# Side-chain changes in a nanobody against a Cytophagales nitrite reductase

The starting design was a 117-residue nanobody (VHH) modeled against a nitrite reductase from Cytophagales, possibly a single domain of it. Every structure and binding outcome here was computed, not measured.

Target: MSKKYTLGANREGAINLLPDGIIKLVQVGSTKVCLVRMAEAVYAFQHLCPHQAASLYEGKVNGMGQVICPLHHYRFDMKTGDVMSGTCPDLKTFPAKLTEEGIVIYI

Starting design: QVQLQESGGGLVQAGGSLRLSCKASGILSRFDIVTWYRQAPGKERELVALIKSDGYTKTVDSVKGRFTISRDNVQNTVYLEMNNLKPEDTAVYYCNAGAYYSGADYWGQGTQVTVSS

Predicted complex (target, then binder):
Amino acid sequence: MSKKYTLGANREGAINLLPDGIIKLVQVGSTKVCLVRMAEAVYAFQHLCPHQAASLYEGKVNGMGQVICPLHHYRFDMKTGDVMSGTCPDLKTFPAKLTEEGIVIYI
Amino acid sequence: QVQLQESGGGLVQAGGSLRLSCKASGILSRFDIVTWYRQAPGKERELVALIKSDGYTKTVDSVKGRFTISRDNVQNTVYLEMNNLKPEDTAVYYCNAGAYYSGADYWGQGTQVTVSS
């Protein structure tokens, strides 16, 4: 059963909180979540890389909507969680979107 | 297109210091993270240090307390200050940044650091 969380006070505050292409690490309830905004899209995913638990907050994102782990450069689709390179479990993602009330996340 | 250019390597005696620079050909603030890696002969490339656009930094345990990473968005340059250098720090040092538009990793050509005993 997922819960709804809202970050930021409104749309403008959420955009300021989450600059384009920057990975932020936030506490959402009891879970640490990485957040990335690319234009109007918001992606939320697990903090630690499924391969060997490197922090994805210390990783990179690219223009293809993938997050890249800093340790072994595994790539994961931020929307689906699919592993795009390497052999490891898929990345856990959470539904997230940018709204007039802020960033909405379901965990 | 963004190009990265490392400089500041060289030969130094153990206990000495070097300052590496990674200069970007574009606006550095468009990169969230810049990372230094190193590769010694016969070894895999390893992470050394990283710095994020918000000022967060990390150095790996093997260089903790000896290396400091910093970022100057005005000069579009990231620095790696290396103090108390040891022979095991001998490697080619590379800087890396992810280009937002291309999806490719950008790497510099590398700069050699050689620490003699």

Numbering is sequential along each chain, without an antibody scheme. The binder's CDR2 gathered around the target's helical Y57 and E58. CDR1 met target I22, I23, E58 and K60, while CDR3 reached K60 and loop residues G21 and G63. The binder's framework Y37 and W107 lay against target H73. Each mutant changed the binder and was compared with the current lead, initially this design.

## 1. G98L

G98 in CDR3 grazed target K60. Carrying G98L, the binder was predicted to attach less firmly. It could not be placed reliably, perhaps because leucine needed room that glycine had left free.

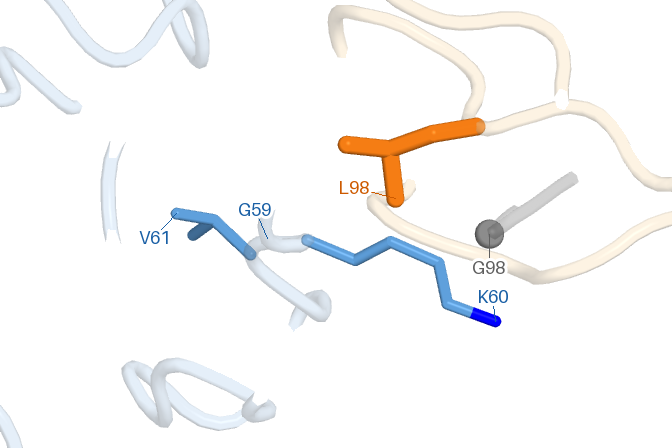
G98L near target G59, K60 and V61, with the old side chain gray, the new one orange and target residues blue. Dashes in these pictures mark polar contacts in a single prediction; the description keeps to bonds found in a majority of the models.

## 2. Y56I

Y56 in CDR2 rested against target Y57 and E58, hydrogen-bonding to the latter. With Y56I, predicted association was strongly disfavored relative to the current lead. No dependable pose emerged, plausibly because isoleucine lacks both the ring and the hydroxyl.

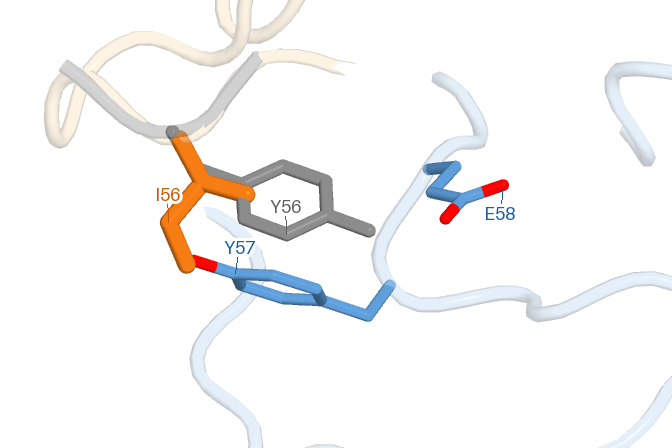
Y56I overlaid on the earlier pose, beside target Y57 and E58.

## 3. I33L/D105E

I33 in CDR1 touched target E58 and K60, and D105 in CDR3 formed a salt bridge with K60. Against I33L/D105E, the current lead was predicted to remain the better binder. The mutant's placement was uncertain, leaving neither change individually accountable.

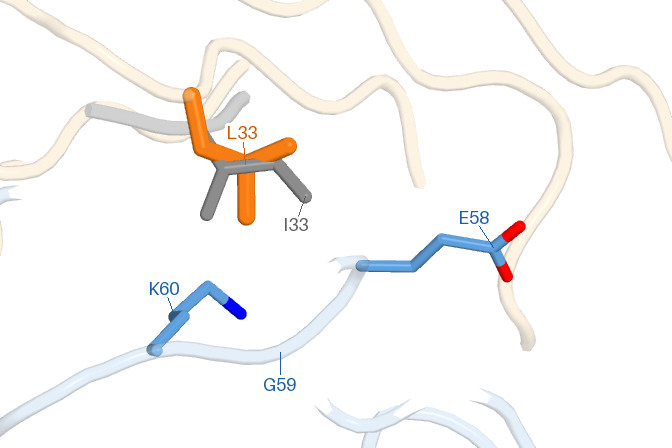
I33L near target E58, G59 and K60.

## 4. I33A/D105E

This mutant altered the same two K60 contacts, with alanine at position 33. I33A/D105E was predicted to be strongly affinity-enhancing and became the current lead. A33 still touched target K60, binder T35 gained a hydrogen bond to it, and the longer E105 reached target I68 and hydrogen-bonded to H73. Only position 33 differed from mutant 3, suggesting that a small residue fit better there than leucine.

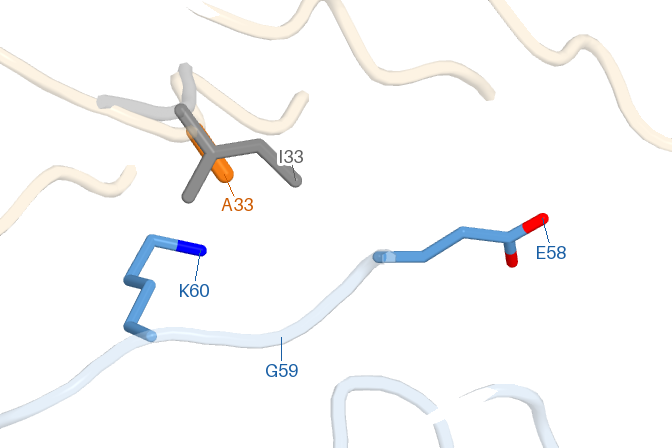
I33A near target E58, G59 and K60.

## 5. D32Y/Y56F

D32 in CDR1 contacted target I22 and hydrogen-bonded to the I23 backbone, while Y56 hydrogen-bonded to target E58. The D32Y/Y56F variant was predicted to be a much weaker binder than the current lead. Its pose was unresolved. Losing the carboxylate, the hydroxyl or both may have been responsible.

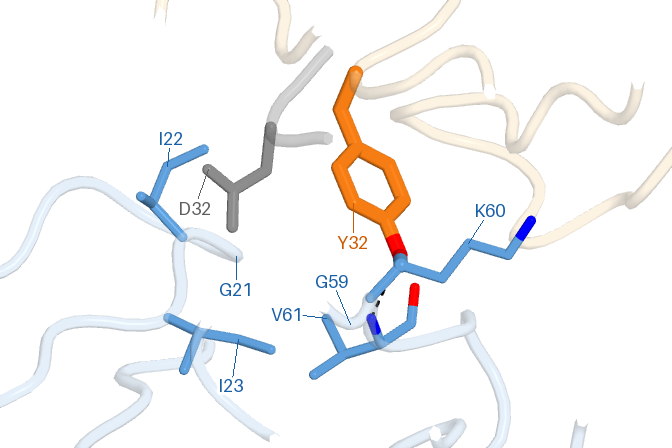
D32Y near target G21, I22, I23 and K60.

## 6. A104D

A104 in CDR3 had no persistent contact with the target. When A104D was modeled, the complex was stabilized, and this mutant became the current lead. D104 hydrogen-bonded to target N62, touched M64 and formed a salt bridge with R75. Binder E105 also paired with R75, and binder G103 gained a backbone hydrogen bond to target G63. Matching acid to arginine apparently outweighed the loss of the A33 and T35 interactions with target K60.

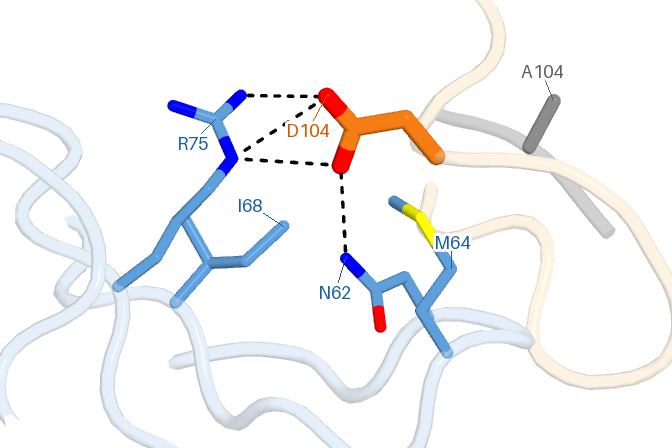
A104D among target N62, M64, I68 and R75.

## 7. T57I/G98L

The binder's T57 in CDR2 made no lasting contact, and G98 brushed target K60 and V61. Carrying T57I/G98L, the binder was expected to attach far less firmly. I57 stayed uninvolved, while L98 pressed against target K60 and N62. A33 and T35 regained their K60 interactions, but G103 lost its bond to target G63 and D104 lost N62 and M64, suggesting a displaced CDR3.

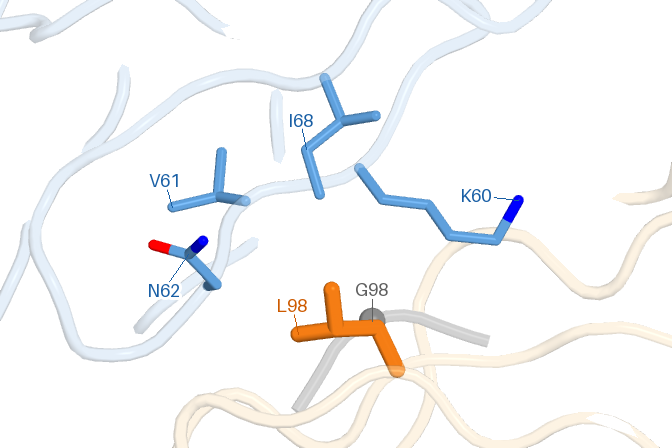
G98L from this double mutant, near target K60, V61, N62 and I68.

## 8. G98L

Here G98, at the edge of target K60 and V61, was changed alone. For G98L, predicted association was disfavored relative to the current lead. Leucine contacted target K60, V61 and N62, with the same gains and losses elsewhere as in mutant 7, so its bulk probably caused that rearrangement. The contacts did not explain the extra penalty with T57I.

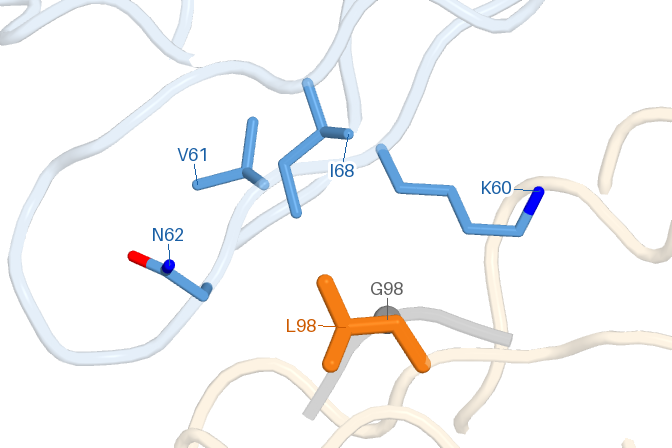
G98L near target K60, V61, N62 and I68.

## 9. G98L/Y101G

The same leucine was combined with a change at Y101 in CDR3, which hydrogen-bonded to target D20. Against G98L/Y101G, the current lead was predicted to be by far the better binder. The leucine-associated rearrangement recurred, and G101 made no consistent contact. Losing the D20 bond may have mattered in an already disturbed loop.

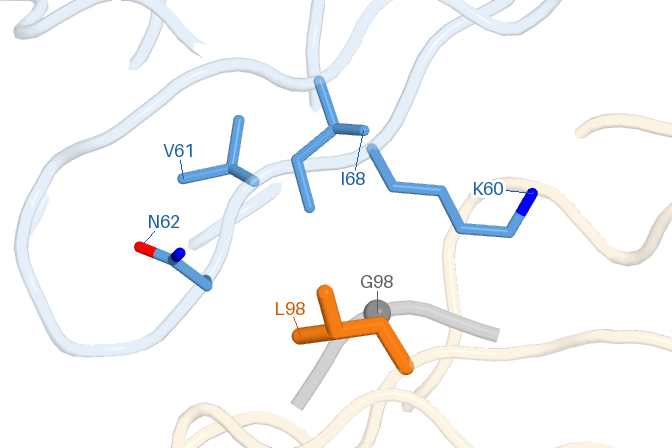
G98L from the mutant also carrying Y101G, near target K60, V61, N62 and I68.

## 10. K52L/G98I

K52 in CDR2 lay against target Y57 and hydrogen-bonded to the I23 and Y57 backbones, while G98 skimmed K60 and V61. K52L/G98I was predicted to be strongly affinity-reducing. No reliable complex emerged. Leucine cannot replace lysine's hydrogen bonds, and isoleucine probably crowded position 98, but the two effects were not separated.

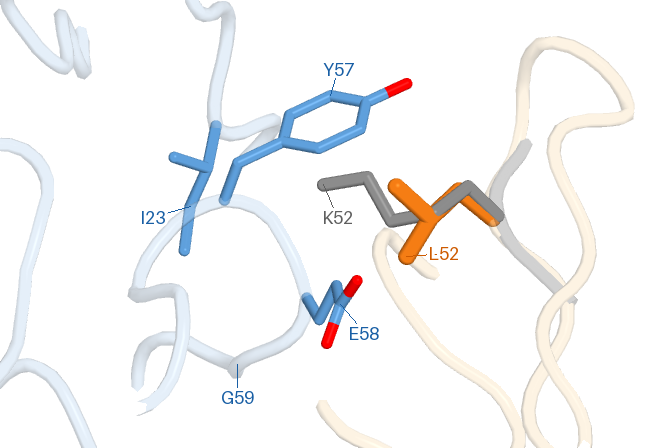
K52L overlaid on the earlier pose, near target I23, Y57, E58 and G59.

## 11. T35V/G98K

T35 in CDR1 and G98 both lightly touched target K60. The T35V/G98K variant was computed to be a much weaker binder than the current lead. Its position on the target was uncertain. Valine removed a hydroxyl near K60 and lysine brought bulk and like charge, so either could have contributed.

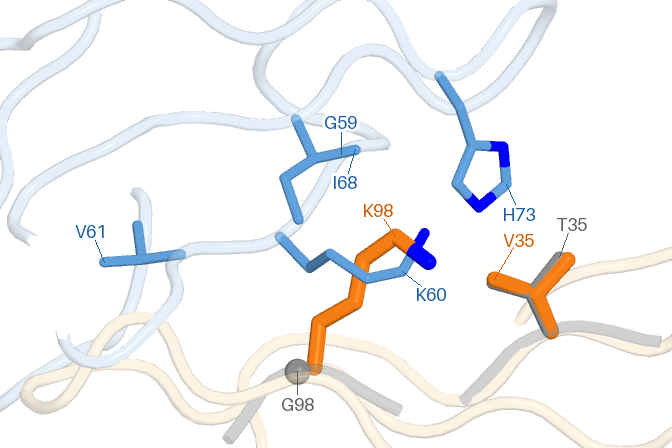
T35V/G98K overlaid on the earlier pose, near target K60, V61, I68 and H73.

## 12. Y100E/S102D

In CDR3, Y100 rested on target D20 and G21, and S102 grazed G63. When Y100E/S102D was modeled, the complex's stability was essentially unaffected, and the lead was kept. Both new acids only brushed target G63, suggesting that the ring's contacts were dispensable.

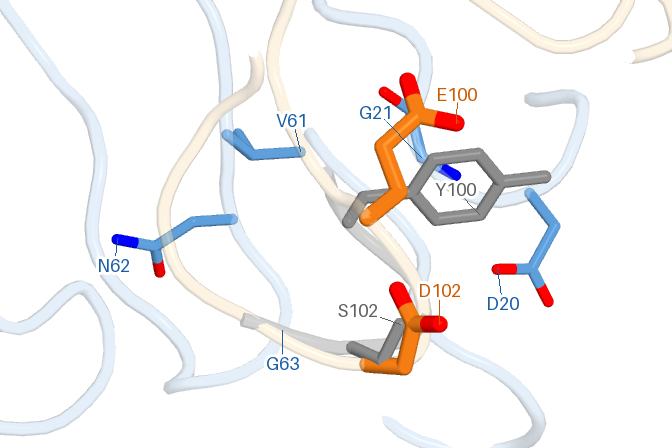
Y100E/S102D near target D20, G21, N62 and G63.

## 13. E105Q

E105 hydrogen-bonded to target H73 and formed a salt bridge with R75. Carrying E105Q, the binder was predicted to attach less firmly. Q105 only lay against target I68, and binder D104 also lost its R75 salt bridge. Renewed interactions of A33 and T35 with target K60, and of Y37 with H73, did not compensate. Since glutamine is similar in size, the charge probably mattered.

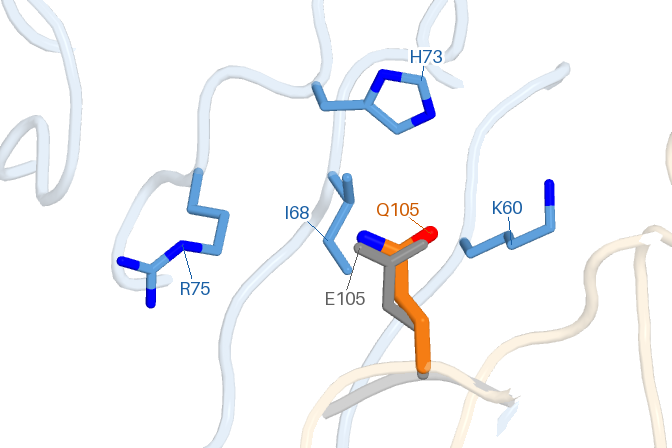
E105Q among target K60, I68, H73 and R75.

## 14. D32K

D32 touched target I22 and hydrogen-bonded to the I23 backbone. With D32K, predicted association was strongly disfavored relative to the current lead. The binder adopted a different pose, with K32 against target V83, S85 and G86. Together with mutant 5, this suggested that the short carboxylate helped anchor the original orientation.

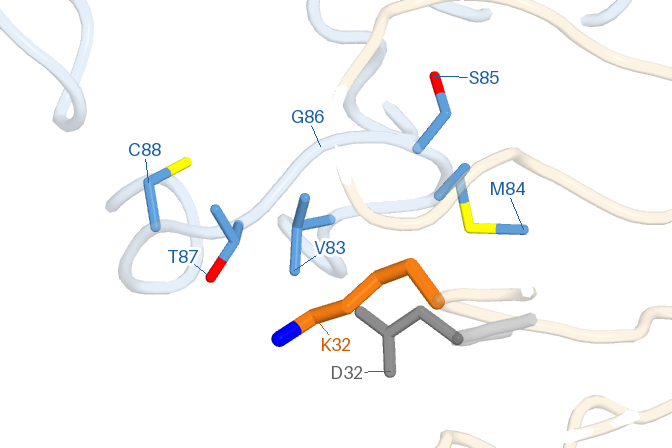
D32K with the old binder overlaid on the new pose, near target V83, S85 and G86.

## 15. L50Y

L50 in CDR2 sat against target E58. Faced with L50Y, the current lead was expected to be much the better binder. The mutant could not be positioned with confidence, possibly because the ring overfilled a site shared with binder Y56 and K58.

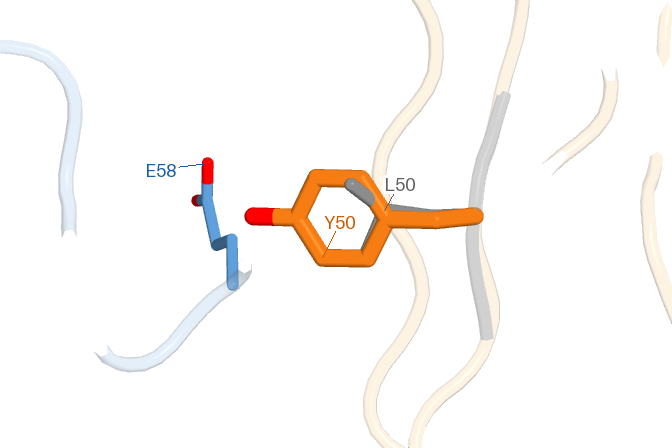
L50Y overlaid on the earlier pose, beside target E58.

## 16. Y100F/S102D

Y100, against target D20 and G21, and S102, near G63, were again changed together. Y100F/S102D was predicted to be about affinity-neutral and was not carried forward. F100 kept those contacts and added target M38, V61 and a backbone hydrogen bond to G63, while D102 had no regular partner. Broader contact here brought no evident benefit.

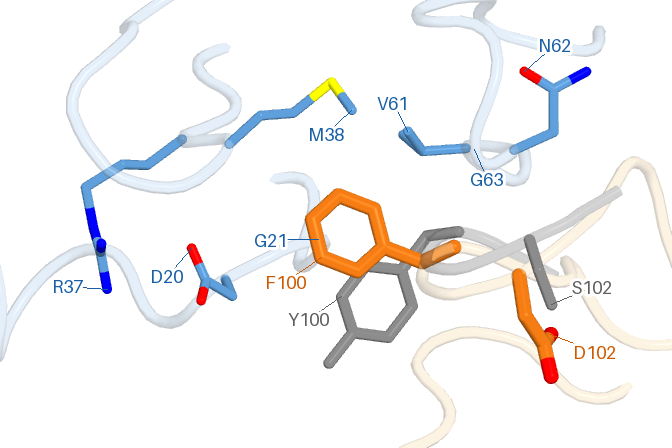
Y100F/S102D near target D20, G21, M38, V61 and G63.

## 17. Y100N

This change alone removed the ring lying on target D20 and G21. The Y100N variant was predicted to bind much like the current lead, which was retained. N100 only skimmed target D20, G21, M38 and V61 through G63. Aromatic, acidic and amide residues had all been tolerated, implying that this side chain contributed little.

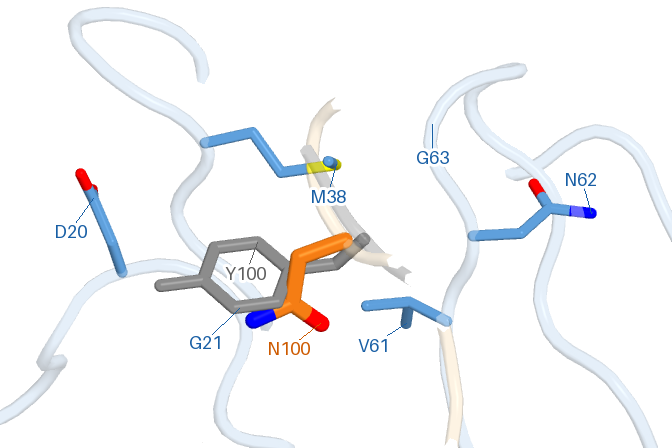
Y100N near target D20, G21, M38, V61, N62 and G63.

## 18. A99W/D104S

A99 in CDR3 shared a backbone hydrogen bond with target G63, and D104 engaged N62, M64 and R75. When A99W/D104S was modeled, the complex was destabilized. W99 merely grazed target N62 and G63, S104 grazed N62, and E105 lost its R75 salt bridge. Removing the acid was a likely cause, although tryptophan's bulk could also have contributed.

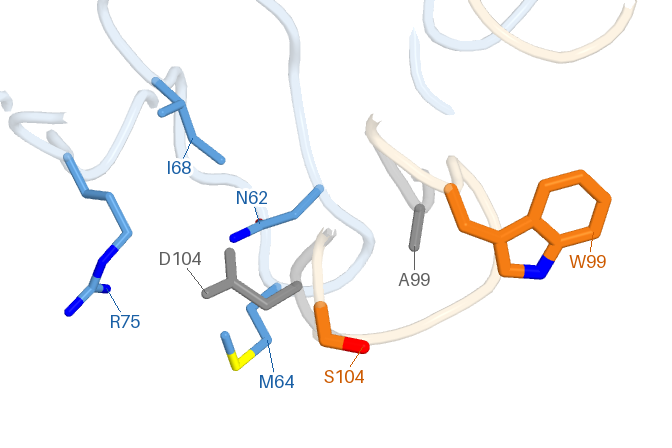
A99W/D104S near target N62, M64, I68 and R75.

## 19. Y101G

Y101, hydrogen-bonded to target D20, was now changed alone. Carrying Y101G, the binder was predicted to attach about as firmly as the current lead, which stood. G101 only brushed target G63. The D20 bond thus seemed dispensable here, although the same change had deepened the predicted loss with G98L.

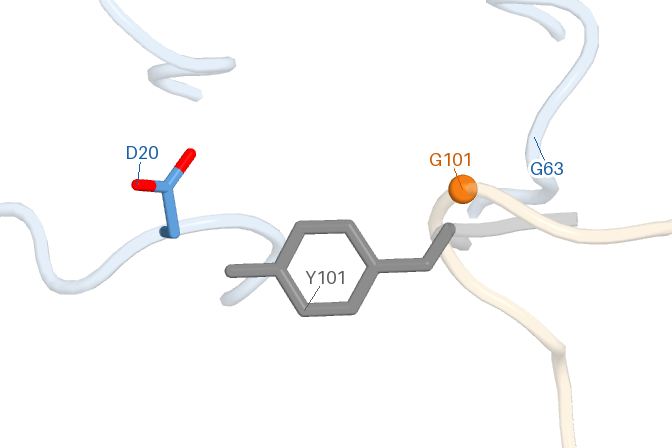
Y101G near target D20 and G63.

## Final design and the target's preferences

The best design was mutant 6, carrying I33A/A104D/D105E. It had a confidently modeled interface and was predicted to bind far better than the starting design.

Final design: QVQLQESGGGLVQAGGSLRLSCKASGILSRFDAVTWYRQAPGKERELVALIKSDGYTKTVDSVKGRFTISRDNVQNTVYLEMNNLKPEDTAVYYCNAGAYYSGDEYWGQGTQVTVSS

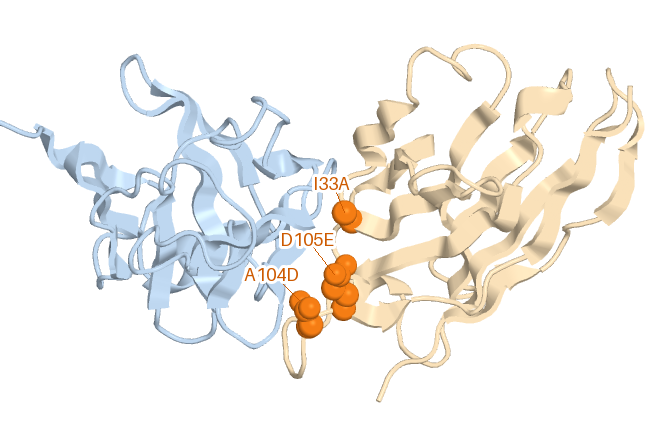
The final complex, with the target pale blue, the binder pale orange and side chains that differ from the start as orange spheres.

The predictions favored acids at binder positions 104 and 105, facing target R75 and hydrogen-bonding to N62 and H73. They also favored alanine over leucine at 33 and glycine at 98, probably leaving CDR3 room to make backbone bonds with target G63. Aspartate at 32 suited the target's I23 backbone, while leucine at 50 and tyrosine at 56 suited the Y57–E58 patch. Binder K52 also served that patch but was never changed alone, and the contacts of binder Y37, D54, K58, N96 and W107 went untested.

Binder positions 100 to 102 were largely tolerant but offered no predicted gain. The models argued against bulk at 50 or 98, lysine at 32, isoleucine at 56, and loss of the negative charge facing target R75.